# Mutating a minibinder against arsenate reductase

The target was arsenate reductase from Alphaproteobacteria: MTIYGIKNCDTVRKALKWAEEQGIAHEFHDFRKKPVSENRVKRWDEAVGRNKLVNKRGTTYRKLDEDSRAALEAGEPYTMLRDEPTLMKRPIFELSDTIIVGFTASEQCEILGKLK

The starting minibinder was: SMSSMSIATLKQMLRMVRRMKRELREKGQRILKRLGDSEEGERRMEKILKPIAVLTKIERAIERRIRRLQ

Predicted starting complex, target first:
Amino acid sequence: MTIYGIKNCDTVRKALKWAEEQGIAHEFHDFRKKPVSENRVKRWDEAVGRNKLVNKRGTTYRKLDEDSRAALEAGEPYTMLRDEPTLMKRPIFELSDTIIVGFTASEQCEILGKLK
Amino acid sequence: SMSSMSIATLKQMLRMVRRMKRELREKGQRILKRLGDSEEGERRMEKILKPIAVLTKIERAIERRIRRLQ
Repeated sequence: MTIYGIKNCDTVRKALKWAEEQGIAHEFHDFRKKPVSENRVKRWDEAVGRNKLVNKRGTTYRKLDEDSRAALEAGEPYTMLRDEPTLMKRPIFELSDTIIVGFTASEQCEILGKLK
Repeated sequence: SMSSMSIATLKQMLRMVRRMKRELREKGQRILKRLGDSEEGERRMEKILKPIAVLTKIERAIERRIRRLQ
């Protein structure tokens, strides 16, 4: 399992601690330090949908001009998301062929069910 | 304490802990399927995740003890 996010994010730190406590084999990818490819972002978008993937409540999204916001909502925003990863929700969990975004109890139960 | 238990007893405990974990995970999957990410669903799933975490710590401790006795 690969966990994507930003190392200094509280929710990402909680997810990493949780994975260790659960004995889940995992790797961490800080996508602010090592950008993910456009193809990977496209895979995430296709798997979970744009509404789940894009962090519309964040400061980064709210500071976008109208053209950039429209591109995120209507276009193929994968270069934008690659180049400004704080536009994405975190953590993102990548398991084989499954993408899970967020870290509520429902995501935790979903992850545990997929790792059986 | 596990330090005085036989390997046979430890293996029986390990099977029991693994069964309990499996049953809780299955309960979590049923809640997720019925209630999804609703407020009630989240609350119920939180209540089962805590025992799963405790059972995982116990499972790892039993596994470590068995390795030391082999």

All structures and binding outcomes here were computed, not measured.

## Design 1: T56S

Owing to T56S, the complex was predicted to strengthen greatly. In the binder's second helix, threonine had rested against target Q22, and serine kept that contact while adding a hydrogen bond. Binder R25 and R60 also gained hydrogen bonds to Q22, and binder L32 reached target C109.

Both side chains carry a hydroxyl, so removing threonine's methyl group may have let it find a better angle. T56S was carried forward.

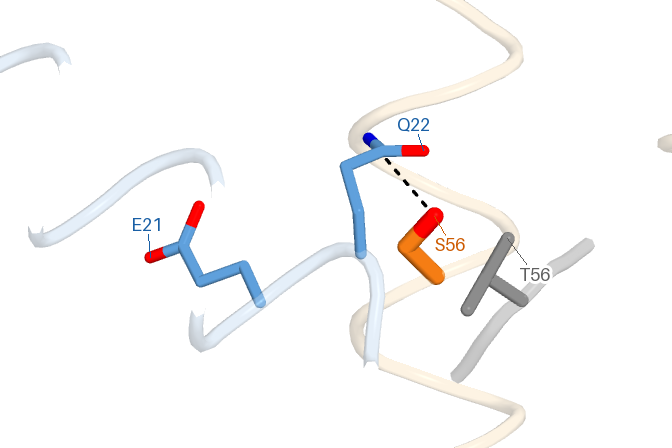
T56S beside target E21 and Q22, with the old side chain in gray, the new one in orange and target residues in blue. In every panel, a dashed line is a polar contact in that particular model; the discussion ignores those that don't recur across predictions.

## Design 2: M45T and E46F

Here M45T and E46F were examined together, and predicted binding fell far below that of the best design so far. In the second helix, threonine kept methionine's contacts with target A105, S106 and C109 and added a hydrogen bond to the S106 backbone. Phenylalanine settled against A105, which glutamate had only grazed.

However, binder R25 lost its hydrogen bond to target Q22, and binder E42 its packing against S106. Those losses may have outweighed the gains, though neither mutation could be blamed alone. Both were dropped.

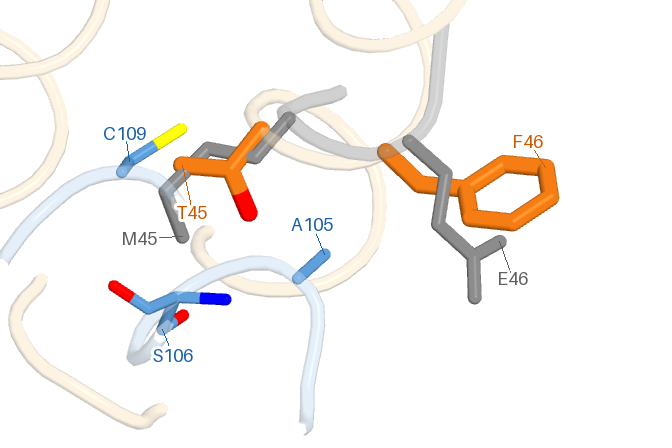
M45T and E46F with target A105, S106 and C109.

## Design 3: L32F

The computed verdict on L32F was much weaker binding. Leucine, in the binder's first helix, had fitted against target S106, C109 and E110. With phenylalanine, the binder could not be placed reliably, so crowding by the larger ring was only a possible explanation. Leucine stayed.

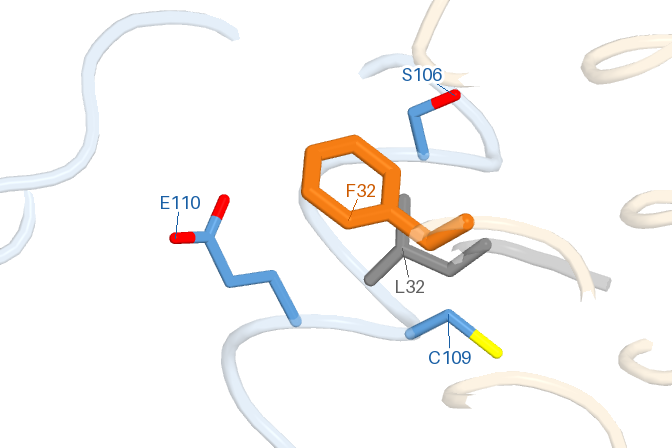
L32F with target S106, C109 and E110.

## Design 4: L49G

Within the binder, L49G sharply decreased predicted affinity. Leucine had reached from the second helix to target A105, Q108 and C109, and the mutant yielded no trustworthy bound arrangement. Glycine offers no side chain to bury and tends to loosen helices, either of which could have mattered. It was discarded.

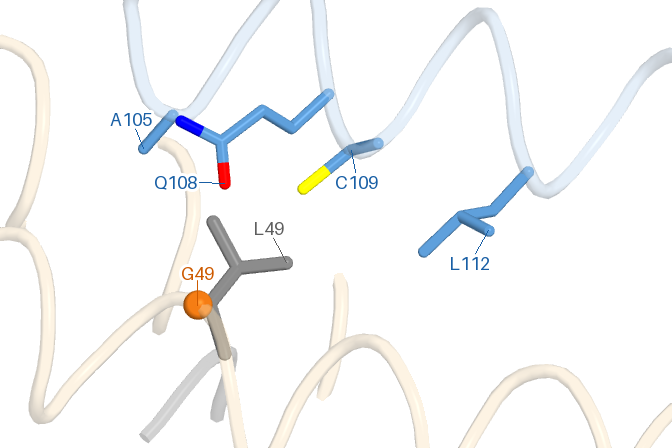
L49G with target A105, Q108, C109 and L112.

## Design 5: E46A and A53T

Modeling suggested that, upon E46A and A53T, the binder gained affinity. Position 46 only skimmed target A105 before and after. Further along the second helix, alanine 53 had hardly reached target Q22, whereas threonine hydrogen-bonded to it and leaned on target E21.

Binder K57 also formed a salt bridge with E21. Binder R60 moved its hydrogen bond from the backbone of Q22 to that of target E20, and binder R25 lost its bond to Q22. The contacts pointed toward A53T, but it was never tested alone. The pair joined T56S in the best design so far.

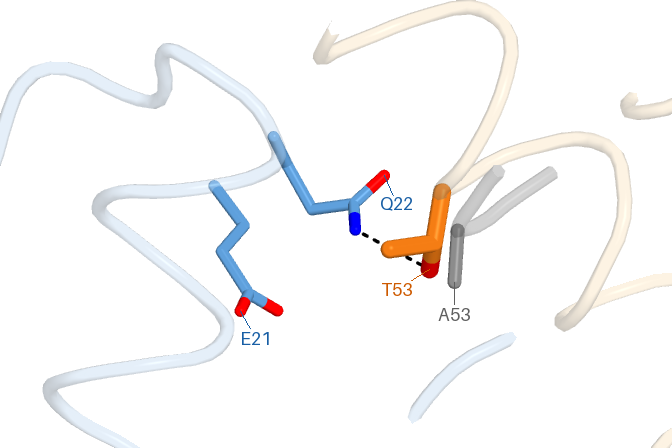
A53T with target E21 and Q22.

## Design 6: R25H

Owing to R25H, the modeled complex weakened greatly. Arginine in the first helix had lain against target L112; histidine met target G113 instead, and the binder shifted. Despite some new contacts elsewhere, binder Q29 lost its hold on target C109 and G113, and binder L32 parted from target S106. The shift probably spread the cost beyond the mutated residue, and arginine was retained.

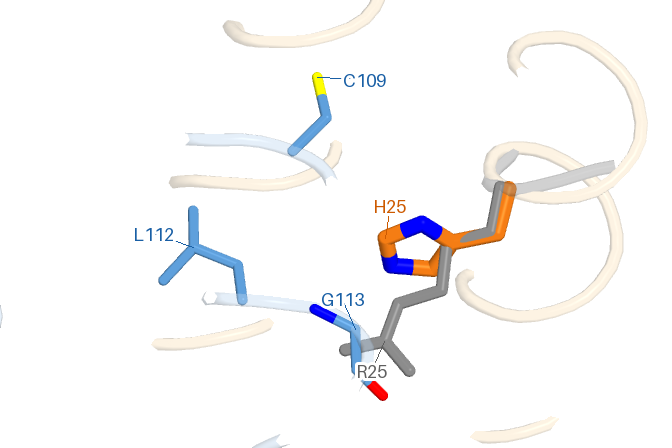
R25H with target C109, L112 and G113, the old binder overlaid on the new pose.

## Design 7: M45A

Here M45A was examined, and predicted binding was greatly diminished. Methionine had spanned target A105, S106 and C109, while alanine scarcely reached A105. The distant salt bridge between binder K57 and target E21 also disappeared. A methyl group seemed too small to fill this space, and the mutation was dropped.

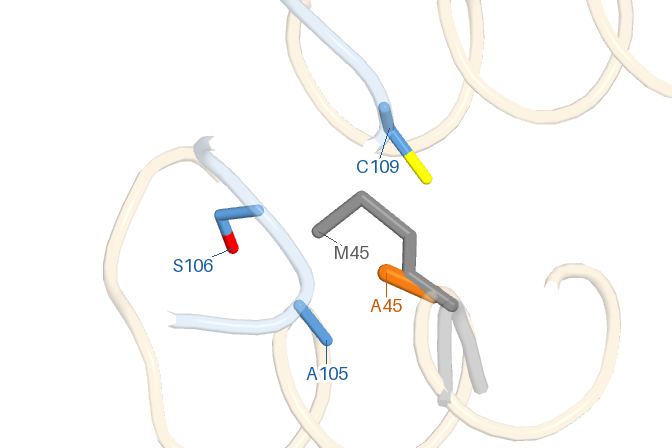
M45A with target A105, S106 and C109.

## Design 8: I52Y

The prediction for I52Y was stronger binding. Isoleucine in the second helix had contacted target L112, and tyrosine kept that contact while extending to target Q22. Its longer, aromatic side chain apparently bridged the two parts of the site without disturbing its neighbors. I52Y became part of the best design so far.

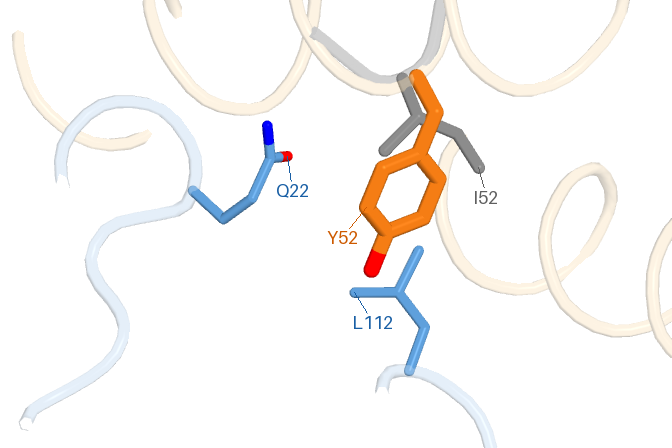
I52Y with target Q22 and L112.

## Design 9: E42N

Within the binder, E42N left predicted affinity about the same. Like glutamate, asparagine hydrogen-bonded from the second helix to target T104 and the backbone of A105 and S106, but it gave up the packing and the bond to the S106 side chain. Binder D37 picked up that bond while coming near the like-charged target E107. The preserved hydrogen bonds may have mattered more than the charge at position 42. Glutamate stayed.

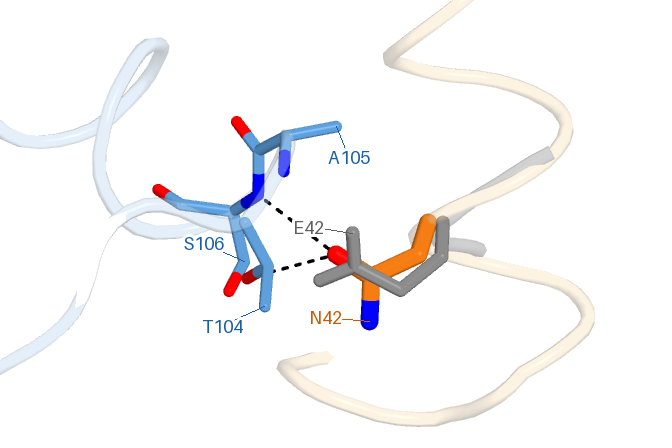
E42N with target T104, A105 and S106.

## Design 10: R25H and R60M

Modeling suggested that, upon R25H and R60M, the binder lost affinity. Histidine kept arginine's contact with target L112 and bonded to the backbone of target C109 and G113, while binder Q29 lost its own bond to C109. In the second helix, methionine lay along target E21, Q22 and G23 but could not replace arginine's hydrogen bond to the target E20 backbone.

Binder E42 and L49 also lost some packing. The new contacts seemingly did not repay these losses, and the pair was set aside.

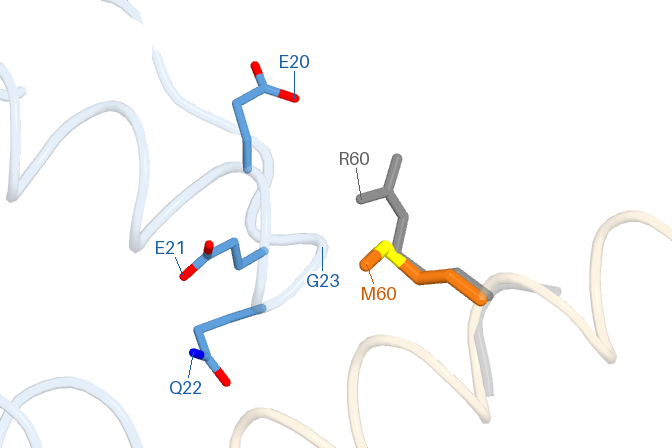
R60M with target E20, E21, Q22 and G23.

## Design 11: R25H and G28A

With R25H and G28A, the complex was predicted to hold about as well as before. Histidine maintained the contact with target L112 and added target K116. Position 28, also in the first helix, only brushed target C109 as either residue, and binder M45 slipped off target A105.

Histidine's cost therefore appeared to depend on context, since both A28 and Y52 distinguished this binder from design 6. Neither new mutation was kept.

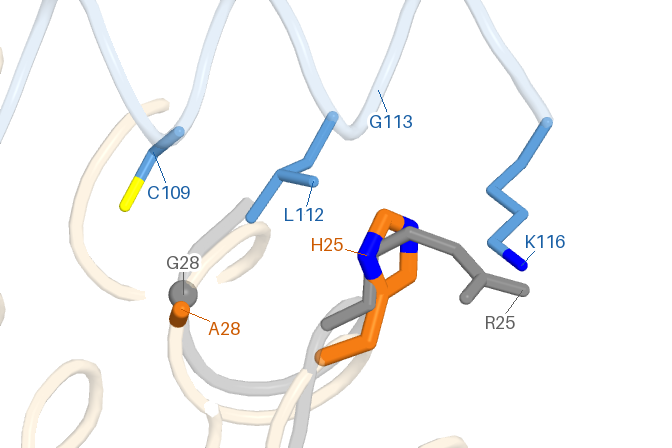
R25H and G28A with target C109, L112, G113 and K116.

## Design 12: M45Y and L49Y

Here M45Y and L49Y were examined, and computed binding dropped steeply. Methionine and leucine had shared the surface around target A105 and C109, but no dependable complex emerged with the tyrosines. Two bulky rings a helical turn apart may have overfilled that patch. Both were rejected.

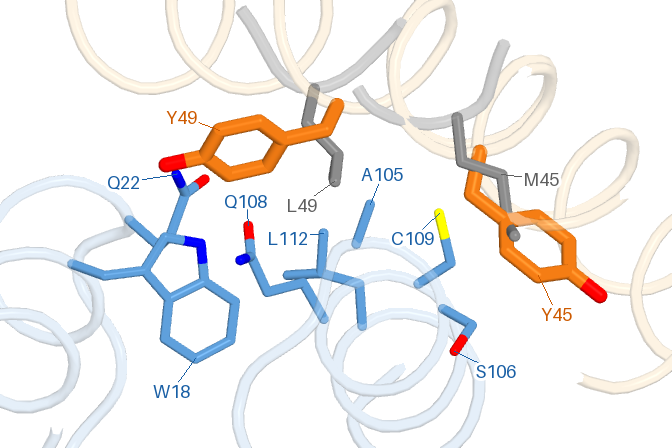
M45Y and L49Y with target residues including A105, S106, Q108 and C109.

## Design 13: L32F

L32F, now made on the binder carrying A46, T53 and Y52, was predicted to weaken binding. This time the contacts could be read: phenylalanine touched target S106 and E110 but lost leucine's contact with C109. Binder Q29 also lost its hydrogen bond to the C109 backbone. The flat ring seemed a poorer fit than leucine on both backgrounds, so leucine stayed.

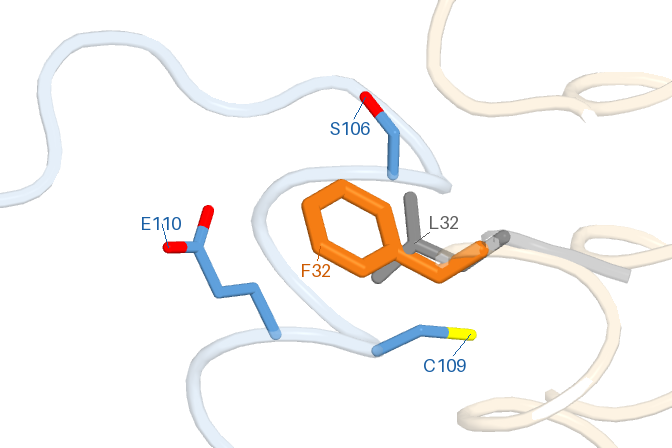
L32F with target S106, C109 and E110.

## Design 14: L32P

Within the binder, L32P greatly decreased expected affinity. Leucine's contacts with target S106, C109 and E110 vanished, and proline made no lasting ones. Binder E42 also lost hydrogen bonds to target T104 and A105. Proline lacks the backbone NH that a helix relies on, so it may have distorted this end of the binder. It was discarded.

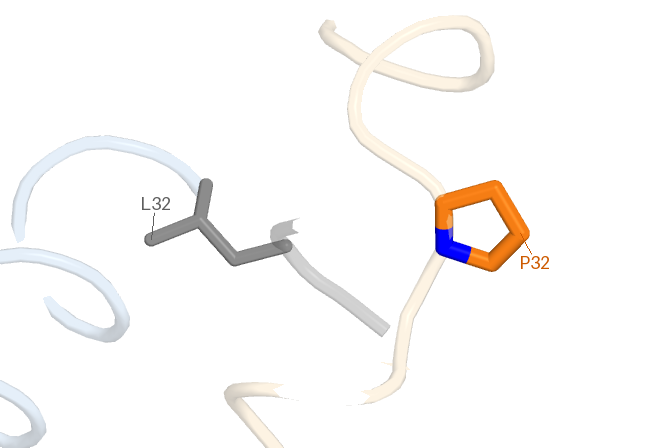
L32P, with the old binder overlaid on the new pose and no target residue near enough to draw.

## Design 15: M45I

Modeling suggested that, upon M45I, the binder roughly retained its affinity. Isoleucine still covered target A105 and C109, though no longer S106, and binder L49 lost touch with C109. Unlike alanine, a medium-sized hydrophobic residue appeared sufficient here. With no clear gain, methionine remained.

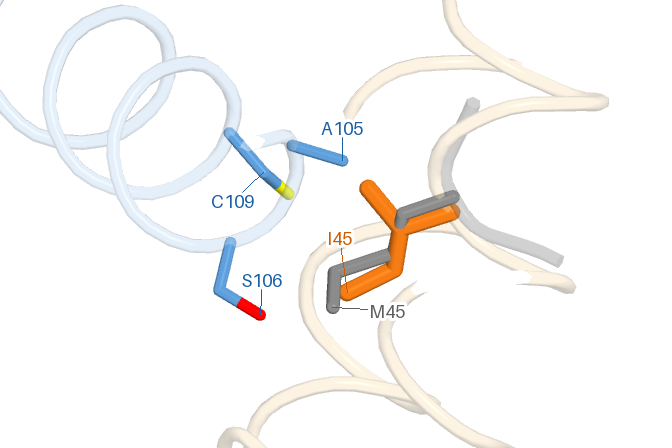
M45I with target A105, S106 and C109.

## Design 16: R25E and M45Y

Owing to R25E and M45Y, the predicted complex weakened. Tyrosine reached the same target residues as methionine: A105, S106 and C109. Glutamate only grazed target L112 and K116, whereas arginine had rested against L112. The lost packing, the charge reversal or the ring's bulk could each have contributed, and neither mutation was adopted.

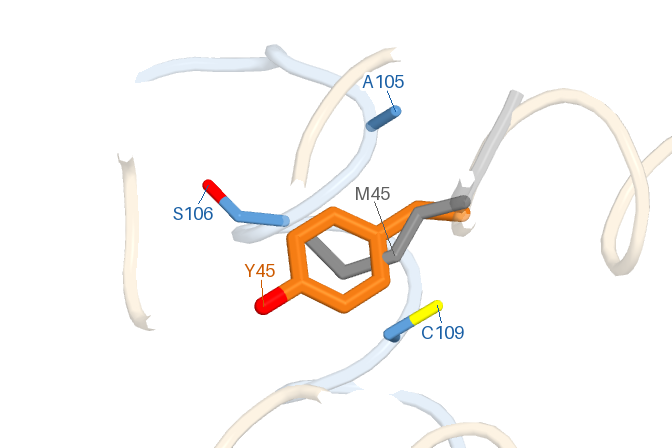
M45Y with target A105, S106 and C109.

## Design 17: R25F and T53L

Here R25F and T53L were examined, and predicted binding was much diminished. Phenylalanine extended the contact at target L112 to G113 and K116. Leucine touched target W18 and Q22 but gave up threonine's hydrogen bond to Q22 and its contact with E21.

Binder E42, M45 and L49 also lost packing around target S106 and C109. Extra hydrophobic surface apparently could not make up for these losses, and the pair was dropped.

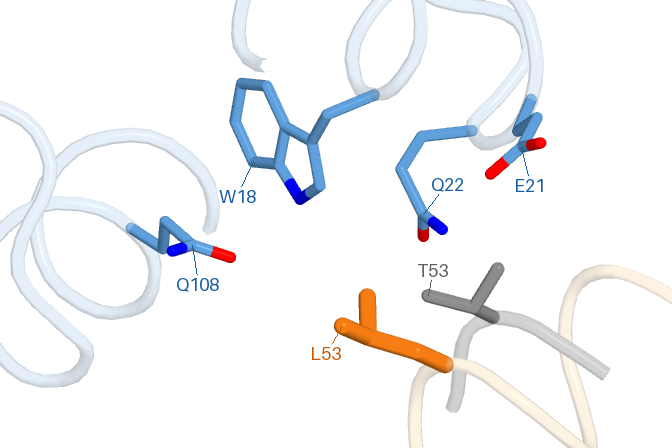
T53L with target W18, E21, Q22 and Q108.

## Design 18: E42Q

The expectation from modeling was that E42Q left binding essentially unchanged. Glutamine reproduced glutamate's hydrogen bonds to target T104, A105 and S106, losing only the packing against A105. As with asparagine, this suggested that a negative charge was dispensable here. The best design so far stood.

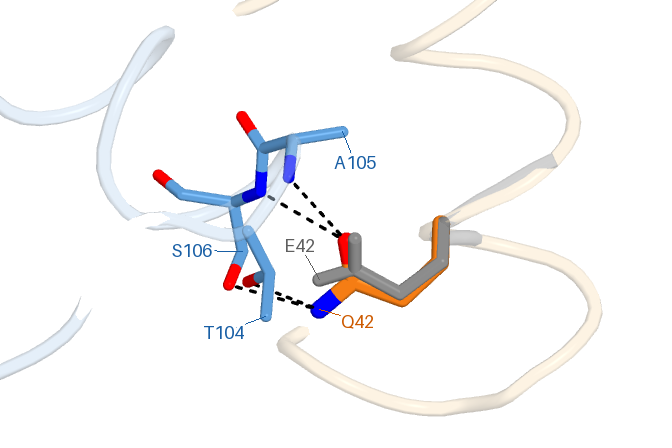
E42Q with target T104, A105 and S106.

## The final design

The overall best was design 8, carrying T56S, E46A, A53T and I52Y: SMSSMSIATLKQMLRMVRRMKRELREKGQRILKRLGDSEEGERRMAKILKPYTVLSKIERAIERRIRRLQ

It was predicted to bind far better than the starting minibinder, and its interface was modeled with confidence.

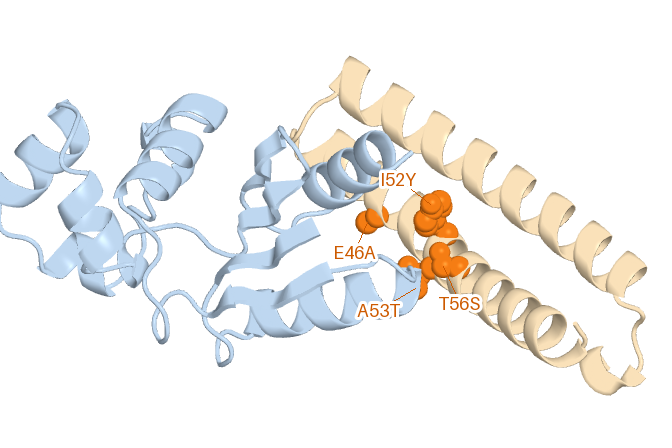
The final complex, with the target in pale blue, the binder in pale orange and side chains that differ from the start as orange spheres.

## What this target wants from a binder

Around target A105, S106 and C109, the predictions favored medium-sized hydrophobic side chains: binder L32, L49 and either methionine or isoleucine at 45. Beside them, binder position 42 suited a polar residue able to hydrogen-bond to target T104 and the adjoining backbone, with glutamate, glutamine and asparagine faring alike.

Around target E21 and Q22, they favored small hydroxyl-bearing residues, binder S56 and probably T53, with Y52 spanning target Q22 and L112. The best model also paired binder K57 with target E21 and binder R25 with target L112, while binder Q29 and R60 hydrogen-bonded to the target backbone.

The predictions argued against stripping binder position 45 to alanine or 49 to glycine, placing tyrosines at both, or putting phenylalanine or proline at 32. No design that replaced R25 came out ahead. Several designs gained local contacts yet lost predicted affinity, so a mutation was best judged by what happened across the whole interface.